# Reshaping a minibinder against the regulator WhiB

The starting design was a helical minibinder of 90 residues, modelled against the transcriptional regulator WhiB from Saccharopolyspora. Every structure and outcome here was computed, so the verdicts reflect predicted interfaces and not measured affinities.

Target sequence: MQQRINRHDALYKLLTNLPGADLGVAPECAETDPEVFFPEPGRVDLARQAIEICERCPVRDACLELAVRDGEWGIWGGMTEGRRRKIRAERRLASQDQEAA

Starting binder: SSKEERIRKIRYTIRKLRKARSSREAWMWFTYFVDLIVSPEMELDDFKVALEELRKYLKDVEGKNAAYASFVRALIEYVKQEIKDLEALL

The binder rested mainly on its second and fourth helices. Its Trp27, Phe30, Thr31, Val34, Phe71 and Leu75 covered a hydrophobic stretch formed by the target's Leu11, Tyr12, Leu14, Leu15 and Leu18. Further along helix 4, binder Glu82 paired with target Arg4 and Arg7, and binder Asp85 also met Arg7.

Each mutant was made from the best design so far, the incumbent, and compared with it. Mutations always refer to the binder.

## Helix 2 and the charged rim

The first mutant combined W27H and T31Y in helix 2. It scored far above the starting design and became the incumbent. Binder Thr31 had touched only target Leu15, whereas the tyrosine spread across the target's Tyr12, Leu15, Val25 and Ala30. Binder His27 preserved the tryptophan's contacts, including a hydrogen bond to the backbone of target Leu15, and added target Leu18. Nearby, binder Arg24 gained salt bridges to target Asp70 and Glu72. The ring at position 31 plausibly filled space that threonine left empty, although neither mutation was tested alone.

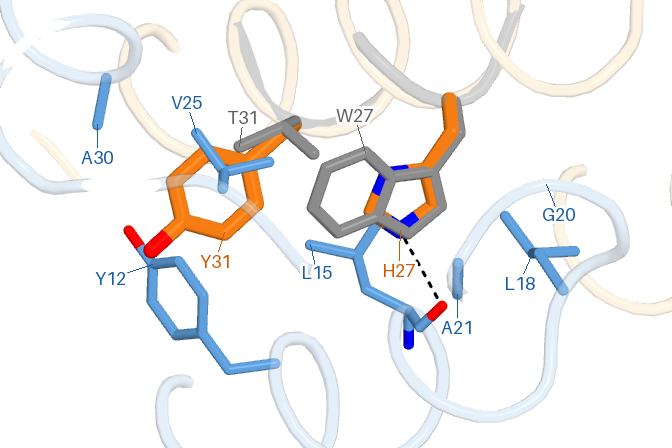
W27H and T31Y near target Tyr12, Leu15, Leu18, Val25 and Ala30, with the old binder laid onto the new pose, old side chains gray, new ones orange and target residues blue. Dashes in these pictures mark polar contacts in a single prediction; the text follows the consensus of the predictions, so the two can differ.

Pairing Y12F in helix 1 with R21E in the following loop gave a mutant that scored far below the incumbent. Binder Tyr12 had hydrogen-bonded to target Glu35, and binder Arg21 had leaned against target Trp73. The mutant could not be placed reliably, so its contacts were unknown. Losing a polar group or adding negative charge near an acidic surface could each have hurt.

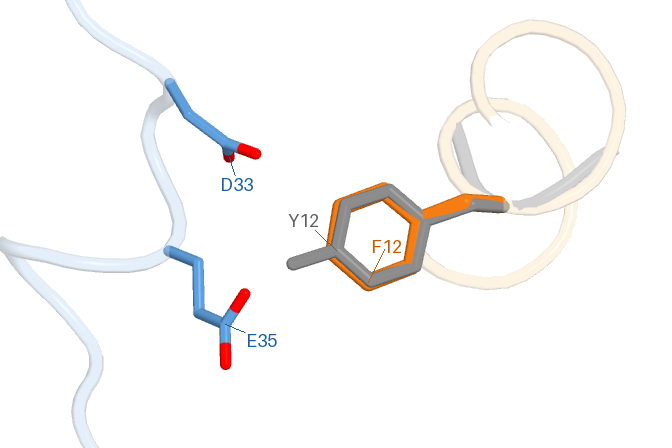
Y12F beside target Asp33 and Glu35, with the mutant laid onto the earlier design's pose.

Y12F was tried again, with S22R in the loop and E82R in helix 4. This mutant also scored far below the incumbent and had no dependable pose. It replaced the side chains that hydrogen-bonded to target Glu35 and Glu72, and put a positive charge where an acid had paired with target Arg4 and Arg7. Repulsion was a reasonable suspect, but so was the shared Y12F.

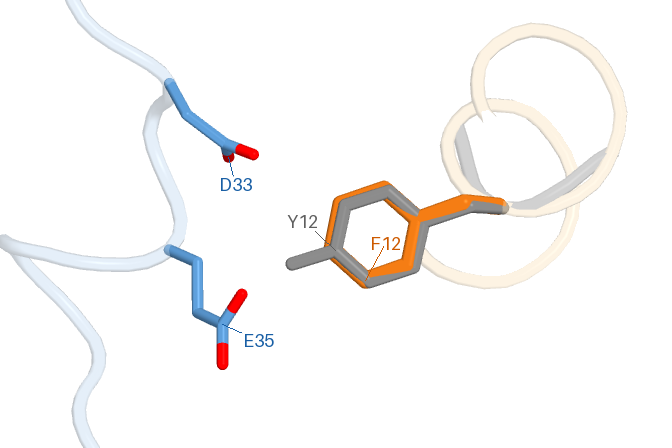
Y12F from the triple mutant, overlaid on the earlier design's pose with target Asp33 and Glu35.

K16R, D35K and D85E, in helices 1, 2 and 4 respectively, together scored above the incumbent and were carried forward. Binder Lys16 had no stable partner by this stage, but arginine reached the backbone of target Phe38. Position 35 traded a hydrogen bond to target Tyr12 for one to the backbone of target Ala30, plus a salt bridge to target Glu31. Binder Glu85 engaged target Arg4 as well as Arg7. Longer charged side chains seemed to reach more partners, outweighing binder His27's lost contacts with target Leu18 and the Leu15 backbone, but the credit could not be divided.

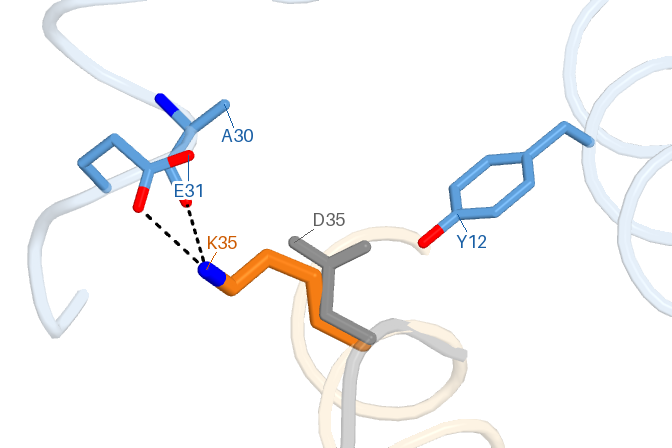
D35K with target Tyr12, Ala30 and Glu31.

## The target's aromatic patch and leucine stretch

Shortening two acids, with E25D in helix 2 and E85D in helix 4, left the design scoring far below the incumbent. Binder Glu25 had lain against target Phe38 and Trp73 and hydrogen-bonded to the latter. Aspartate instead sat by target Trp76, close to the like charge of target Glu72, while binder Asp85 no longer reached target Arg4. Both charges were conserved, which suggested that reach mattered.

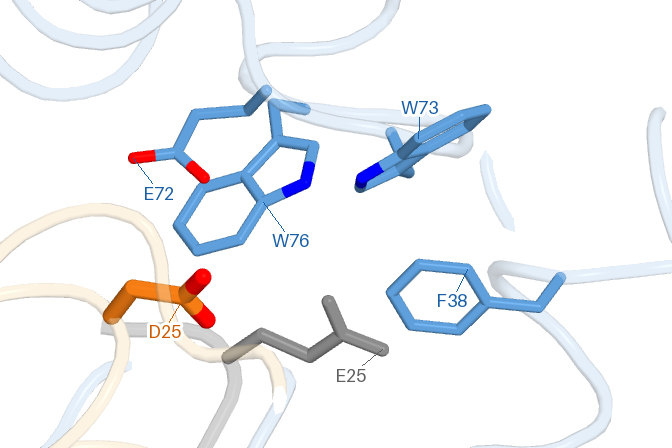
E25D among target Phe38, Glu72, Trp73 and Trp76.

The helix 4 pair Y68W and F71L scored below the incumbent. Binder Phe71 had spanned target Leu14, Leu15 and Leu18, and the smaller leucine gave up Leu15. Tryptophan at 68 only grazed target Pro19, where tyrosine had rested. Thinner hydrophobic coverage probably cost more than was gained from new salt bridges between binder Lys9 and target Asp33 and Glu35.

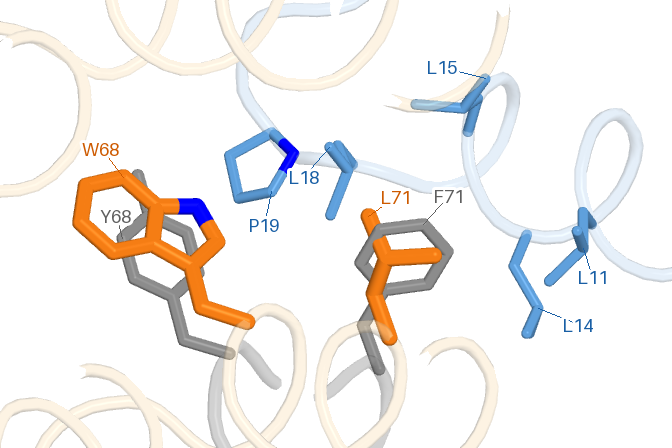
F71L and Y68W facing target Leu11, Leu14, Leu15, Leu18 and Pro19.

With M28L in helix 2 and F71M in helix 4, the design scored about level with the incumbent, which stayed. Methionine at 71 still reached target Leu14, Leu15 and Leu18. Leucine at 28 kept target Phe38 and Trp76 while exchanging Phe37 for Val25. Both sites appeared to accept another hydrophobic side chain with similar coverage.

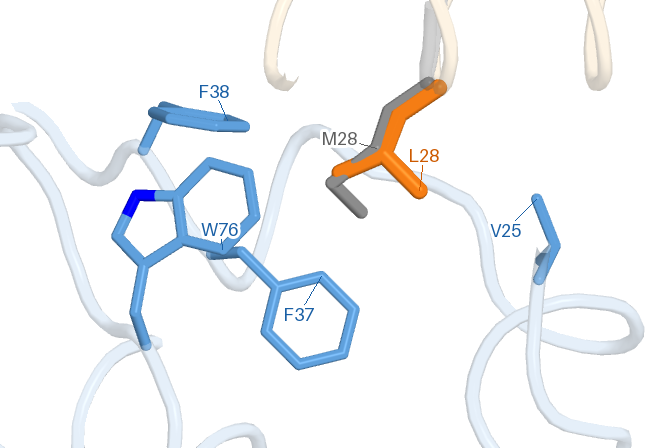
M28L with target Val25, Phe37, Phe38 and Trp76.

E77K reversed a charge on helix 4, made no real difference to the score and was not kept. Neither side chain had a lasting contact with the target, so the charge presumably had little to act on.

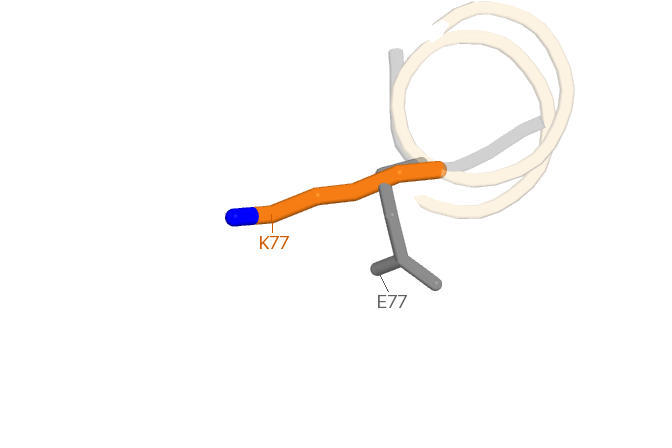
E77K, with no target residue near enough to be drawn.

E25L, alone in helix 2, scored far below the incumbent. Leucine cannot make glutamate's hydrogen bond to target Trp73, and it left that residue and Phe38 for the target's Asp70, Glu72 and Trp76. The whole binder shifted, separating its Arg21 from target Trp73 and breaking the bond from its Ser22 to target Glu72. This single mutation implied that Glu25 helped hold the pose.

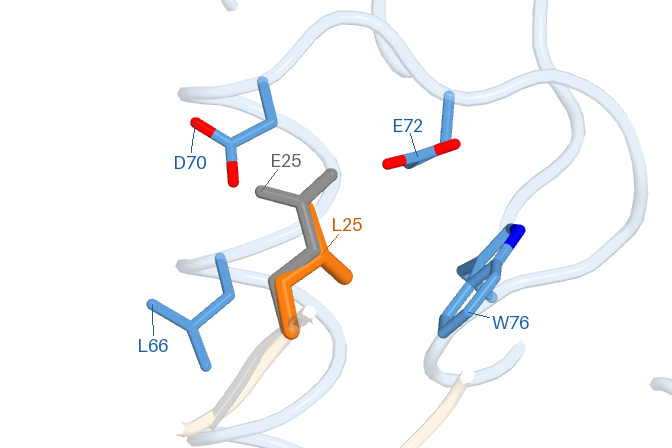
E25L near target Leu66, Asp70, Glu72 and Trp76, with the old binder laid onto the new pose.

Next came R21I in the loop with R24N and E25F in helix 2, a combination that scored far below the incumbent. Binder Ile21 lost touch with target Trp73, and binder Asn24 made none of arginine's salt bridges to target Asp22, Asp70 and Glu72. The pose shifted, with binder Phe25 settling against target Leu66 and Trp76. Any of these changes could have contributed.

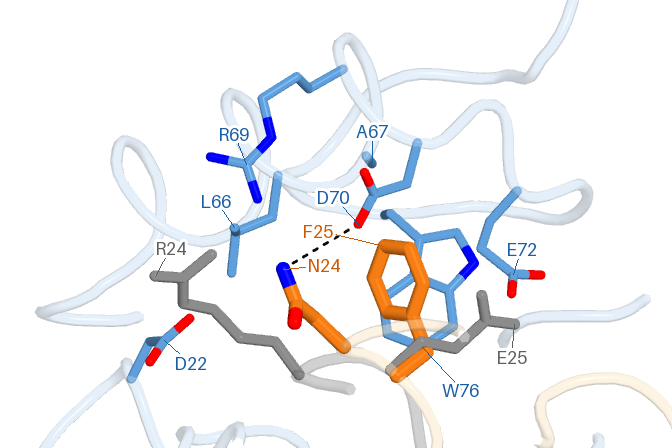
R24N and E25F near target Asp22, Leu66, Asp70, Glu72 and Trp76, with the old binder laid onto the new pose.

A mutant carrying E25M and V38N in helix 2 and A67Q in helix 4 scored far below the incumbent. Positions 38 and 67 retained their respective target neighbours, His8 and Pro19. Methionine at 25 still touched target Phe38 but lost Trp73, and binder Arg24 lost its salt bridge to target Glu72. The contacts pointed toward position 25 without clearing the other mutations.

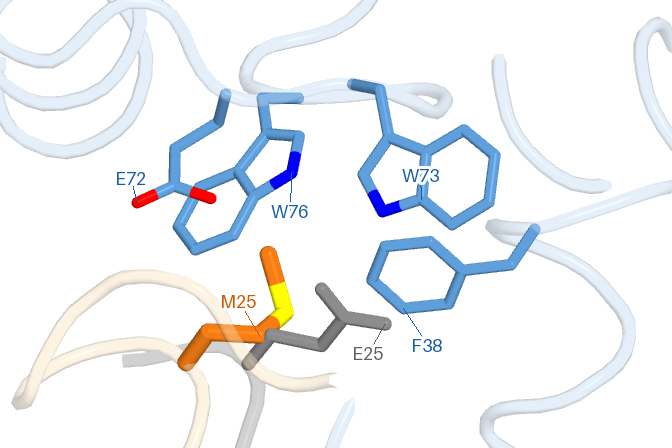
E25M with target Phe38, Glu72, Trp73 and Trp76.

## The acidic patches and nearby hydrophobic sites

Y12K in helix 1 scored above the incumbent and replaced it. Binder Tyr12 had by now merely rested against target Glu35, whereas lysine formed salt bridges with target Asp33 and Glu35. The gain belonged to this mutation alone, probably because a flexible positive side chain complemented the neighbouring acids better than a neutral ring.

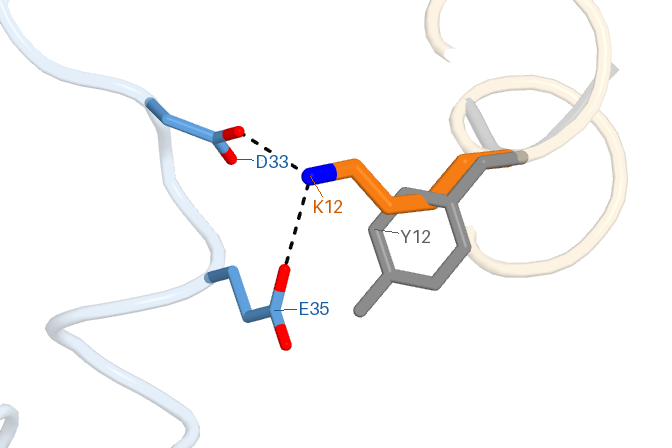
Y12K beside target Asp33 and Glu35.

Removing a hydroxyl from helix 2 with Y31F left the score essentially unchanged, and tyrosine stayed. Phenylalanine covered the same target residues, Tyr12, Leu15, Val25 and Ala30, so the ring seemed to be the useful part.

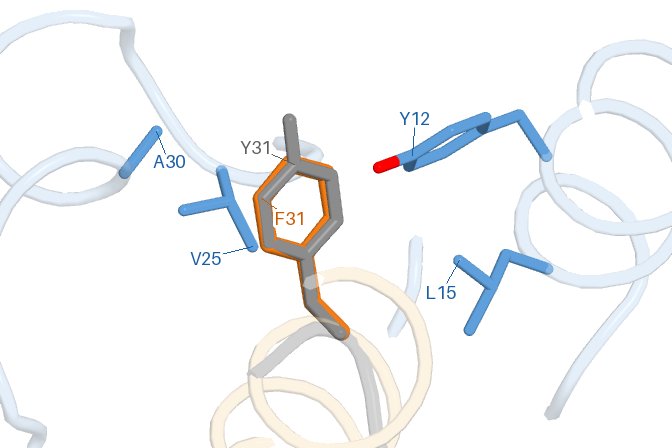
Y31F against target Tyr12, Leu15, Val25 and Ala30.

A74M in helix 4 scored on a par with the incumbent and was set aside. Alanine had only brushed target Leu11 and Leu14, and methionine made fuller contact with Leu14. Losses elsewhere may have offset this: binder Lys35 gave up its hydrogen bond to target Ala30, and binder Gln81 parted from target Arg7.

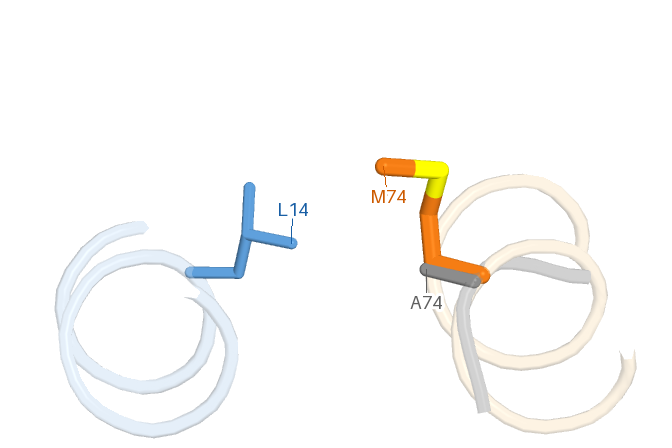
A74M next to target Leu14.

Introducing tyrosines into helix 2 through R24Y and V34Y gave a score below the incumbent's. Binder Tyr24 kept much of arginine's packing and hydrogen-bonded to target Asp22, but the salt bridges to target Asp22, Asp70 and Glu72 were gone. Binder Tyr34 kept valine's contacts and added a hydrogen bond to the backbone of target His8. The lost charge was the likelier cause, although binder Tyr31 also slipped off target Tyr12.

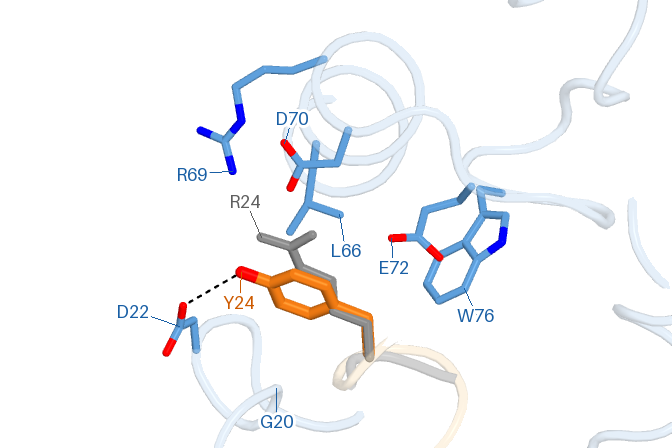
R24Y among target Gly20, Asp22, Leu66, Arg69, Asp70, Glu72 and Trp76.

## Helix 4 and the target's N-terminal helix

E25V in helix 2, joined by F71Y and Q81E in helix 4, scored far below the incumbent. Binder Tyr71 kept the leucine contacts and added a hydrogen bond to the backbone of target Leu11, while binder Glu81 stayed against target Arg7. Valine at 25, however, touched only target Trp76, and binder Arg16 and Arg24 lost their links to target Phe38 and Glu72 respectively. Removal of Glu25 again looked the most likely explanation.

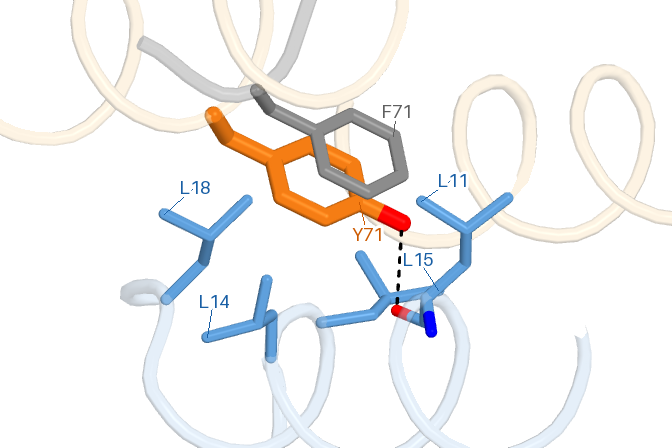
F71Y with target Leu11, Leu14, Leu15 and Leu18.

The helix 4 mutation L75T scored about the same as the incumbent and was not adopted. Leucine had sat against target Leu11, which the smaller threonine hardly reached. That contact apparently contributed little, perhaps because binder Val34 and Tyr78 also covered the residue.

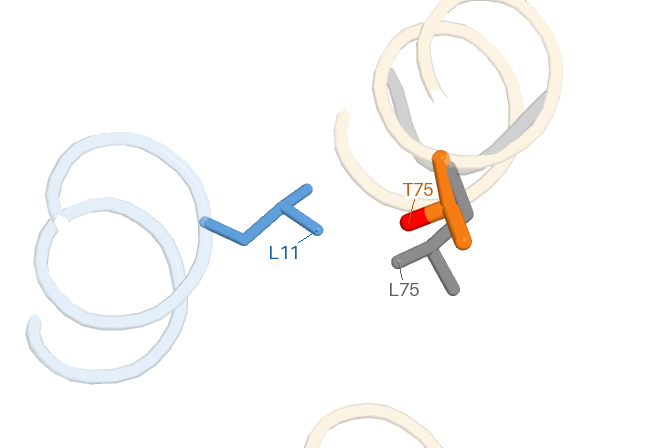
L75T near target Leu11.

Neutralizing an acid on helix 4 with E85Q produced a near tie, so glutamate remained. The salt bridges to target Arg4 and Arg7 gave way to a faint contact with Arg7. The lost contacts did not explain the steady score, though binder Glu82 may have been enough for those arginines.

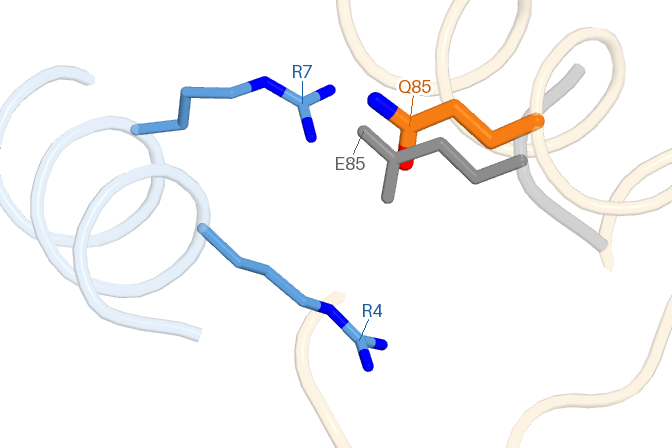
E85Q with target Arg4 and Arg7.

R16K, E25W and E82Y, in helices 1, 2 and 4, scored far below the incumbent. Binder Lys16 lost the hydrogen bond to the backbone of target Phe38. Binder Trp25 lay against target Phe38 and Trp73 as glutamate had, but without its hydrogen bond. Binder Tyr82 touched target Arg4 and Arg7 and hydrogen-bonded to Arg4, yet could not form salt bridges. Aromatic bulk seemed a poor substitute for these polar interactions, though no single mutation could be blamed.

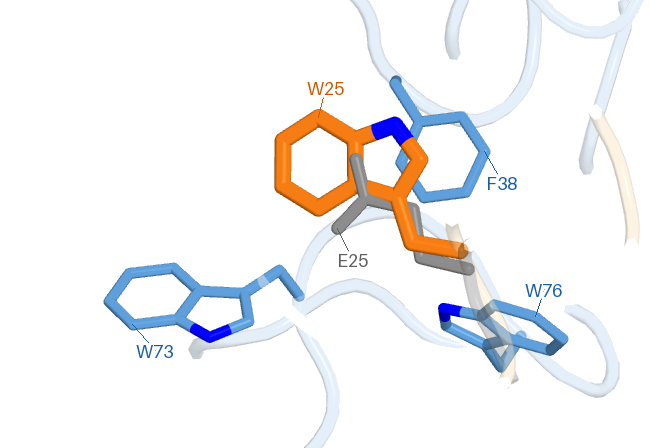
E25W with target Phe38, Trp73 and Trp76.

## The whole interface

The best design carried Y12K, K16R, W27H, T31Y, D35K and D85E. It scored far above the starting design, and its interface was predicted with confidence.

Final binder: SSKEERIRKIRKTIRRLRKARSSREAHMWFYYFVKLIVSPEMELDDFKVALEELRKYLKDVEGKNAAYASFVRALIEYVKQEIKELEALL

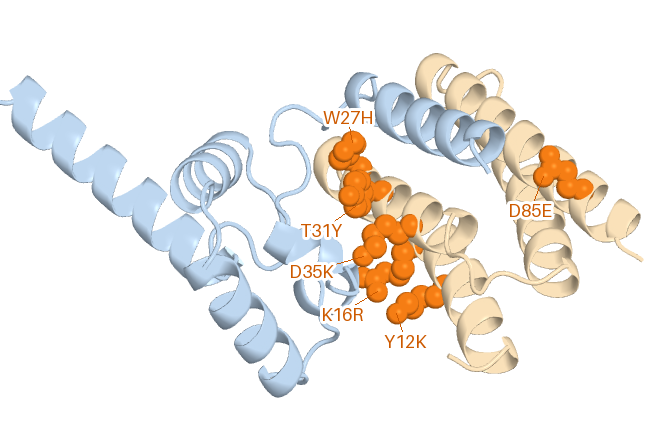
The whole final complex, with the target pale blue, the binder pale orange and side chains that differ from the start as orange spheres.

The predictions favored broad hydrophobic coverage of the target's leucine stretch. At binder position 31, tyrosine and phenylalanine served equally well. Position 71 appeared to need a side chain spanning target Leu14, Leu15 and Leu18, as phenylalanine and methionine did, and position 28 accepted methionine or leucine against target Phe38 and Trp76.

Around that core, they favored complementary charges: lysine at binder position 12 for target Asp33 and Glu35, and probably arginine at 24 for target Asp22, Asp70 and Glu72 and glutamate at 82 for target Arg4 and Arg7. Binder Arg16, Lys35 and Glu85 were favored as a group, although the charge at 85 was dispensable. The changes tried at positions 74, 75 and 77 mattered little.

The predictions most consistently favored keeping binder Glu25, with its hydrogen bond to target Trp73. Every mutant that replaced it scored far below its incumbent, though only leucine was tested alone. The changes to avoid, by these predictions, were a shorter or hydrophobic side chain there, thinner coverage of target Leu15, and loss of the matching charges at binder positions 24 and 82.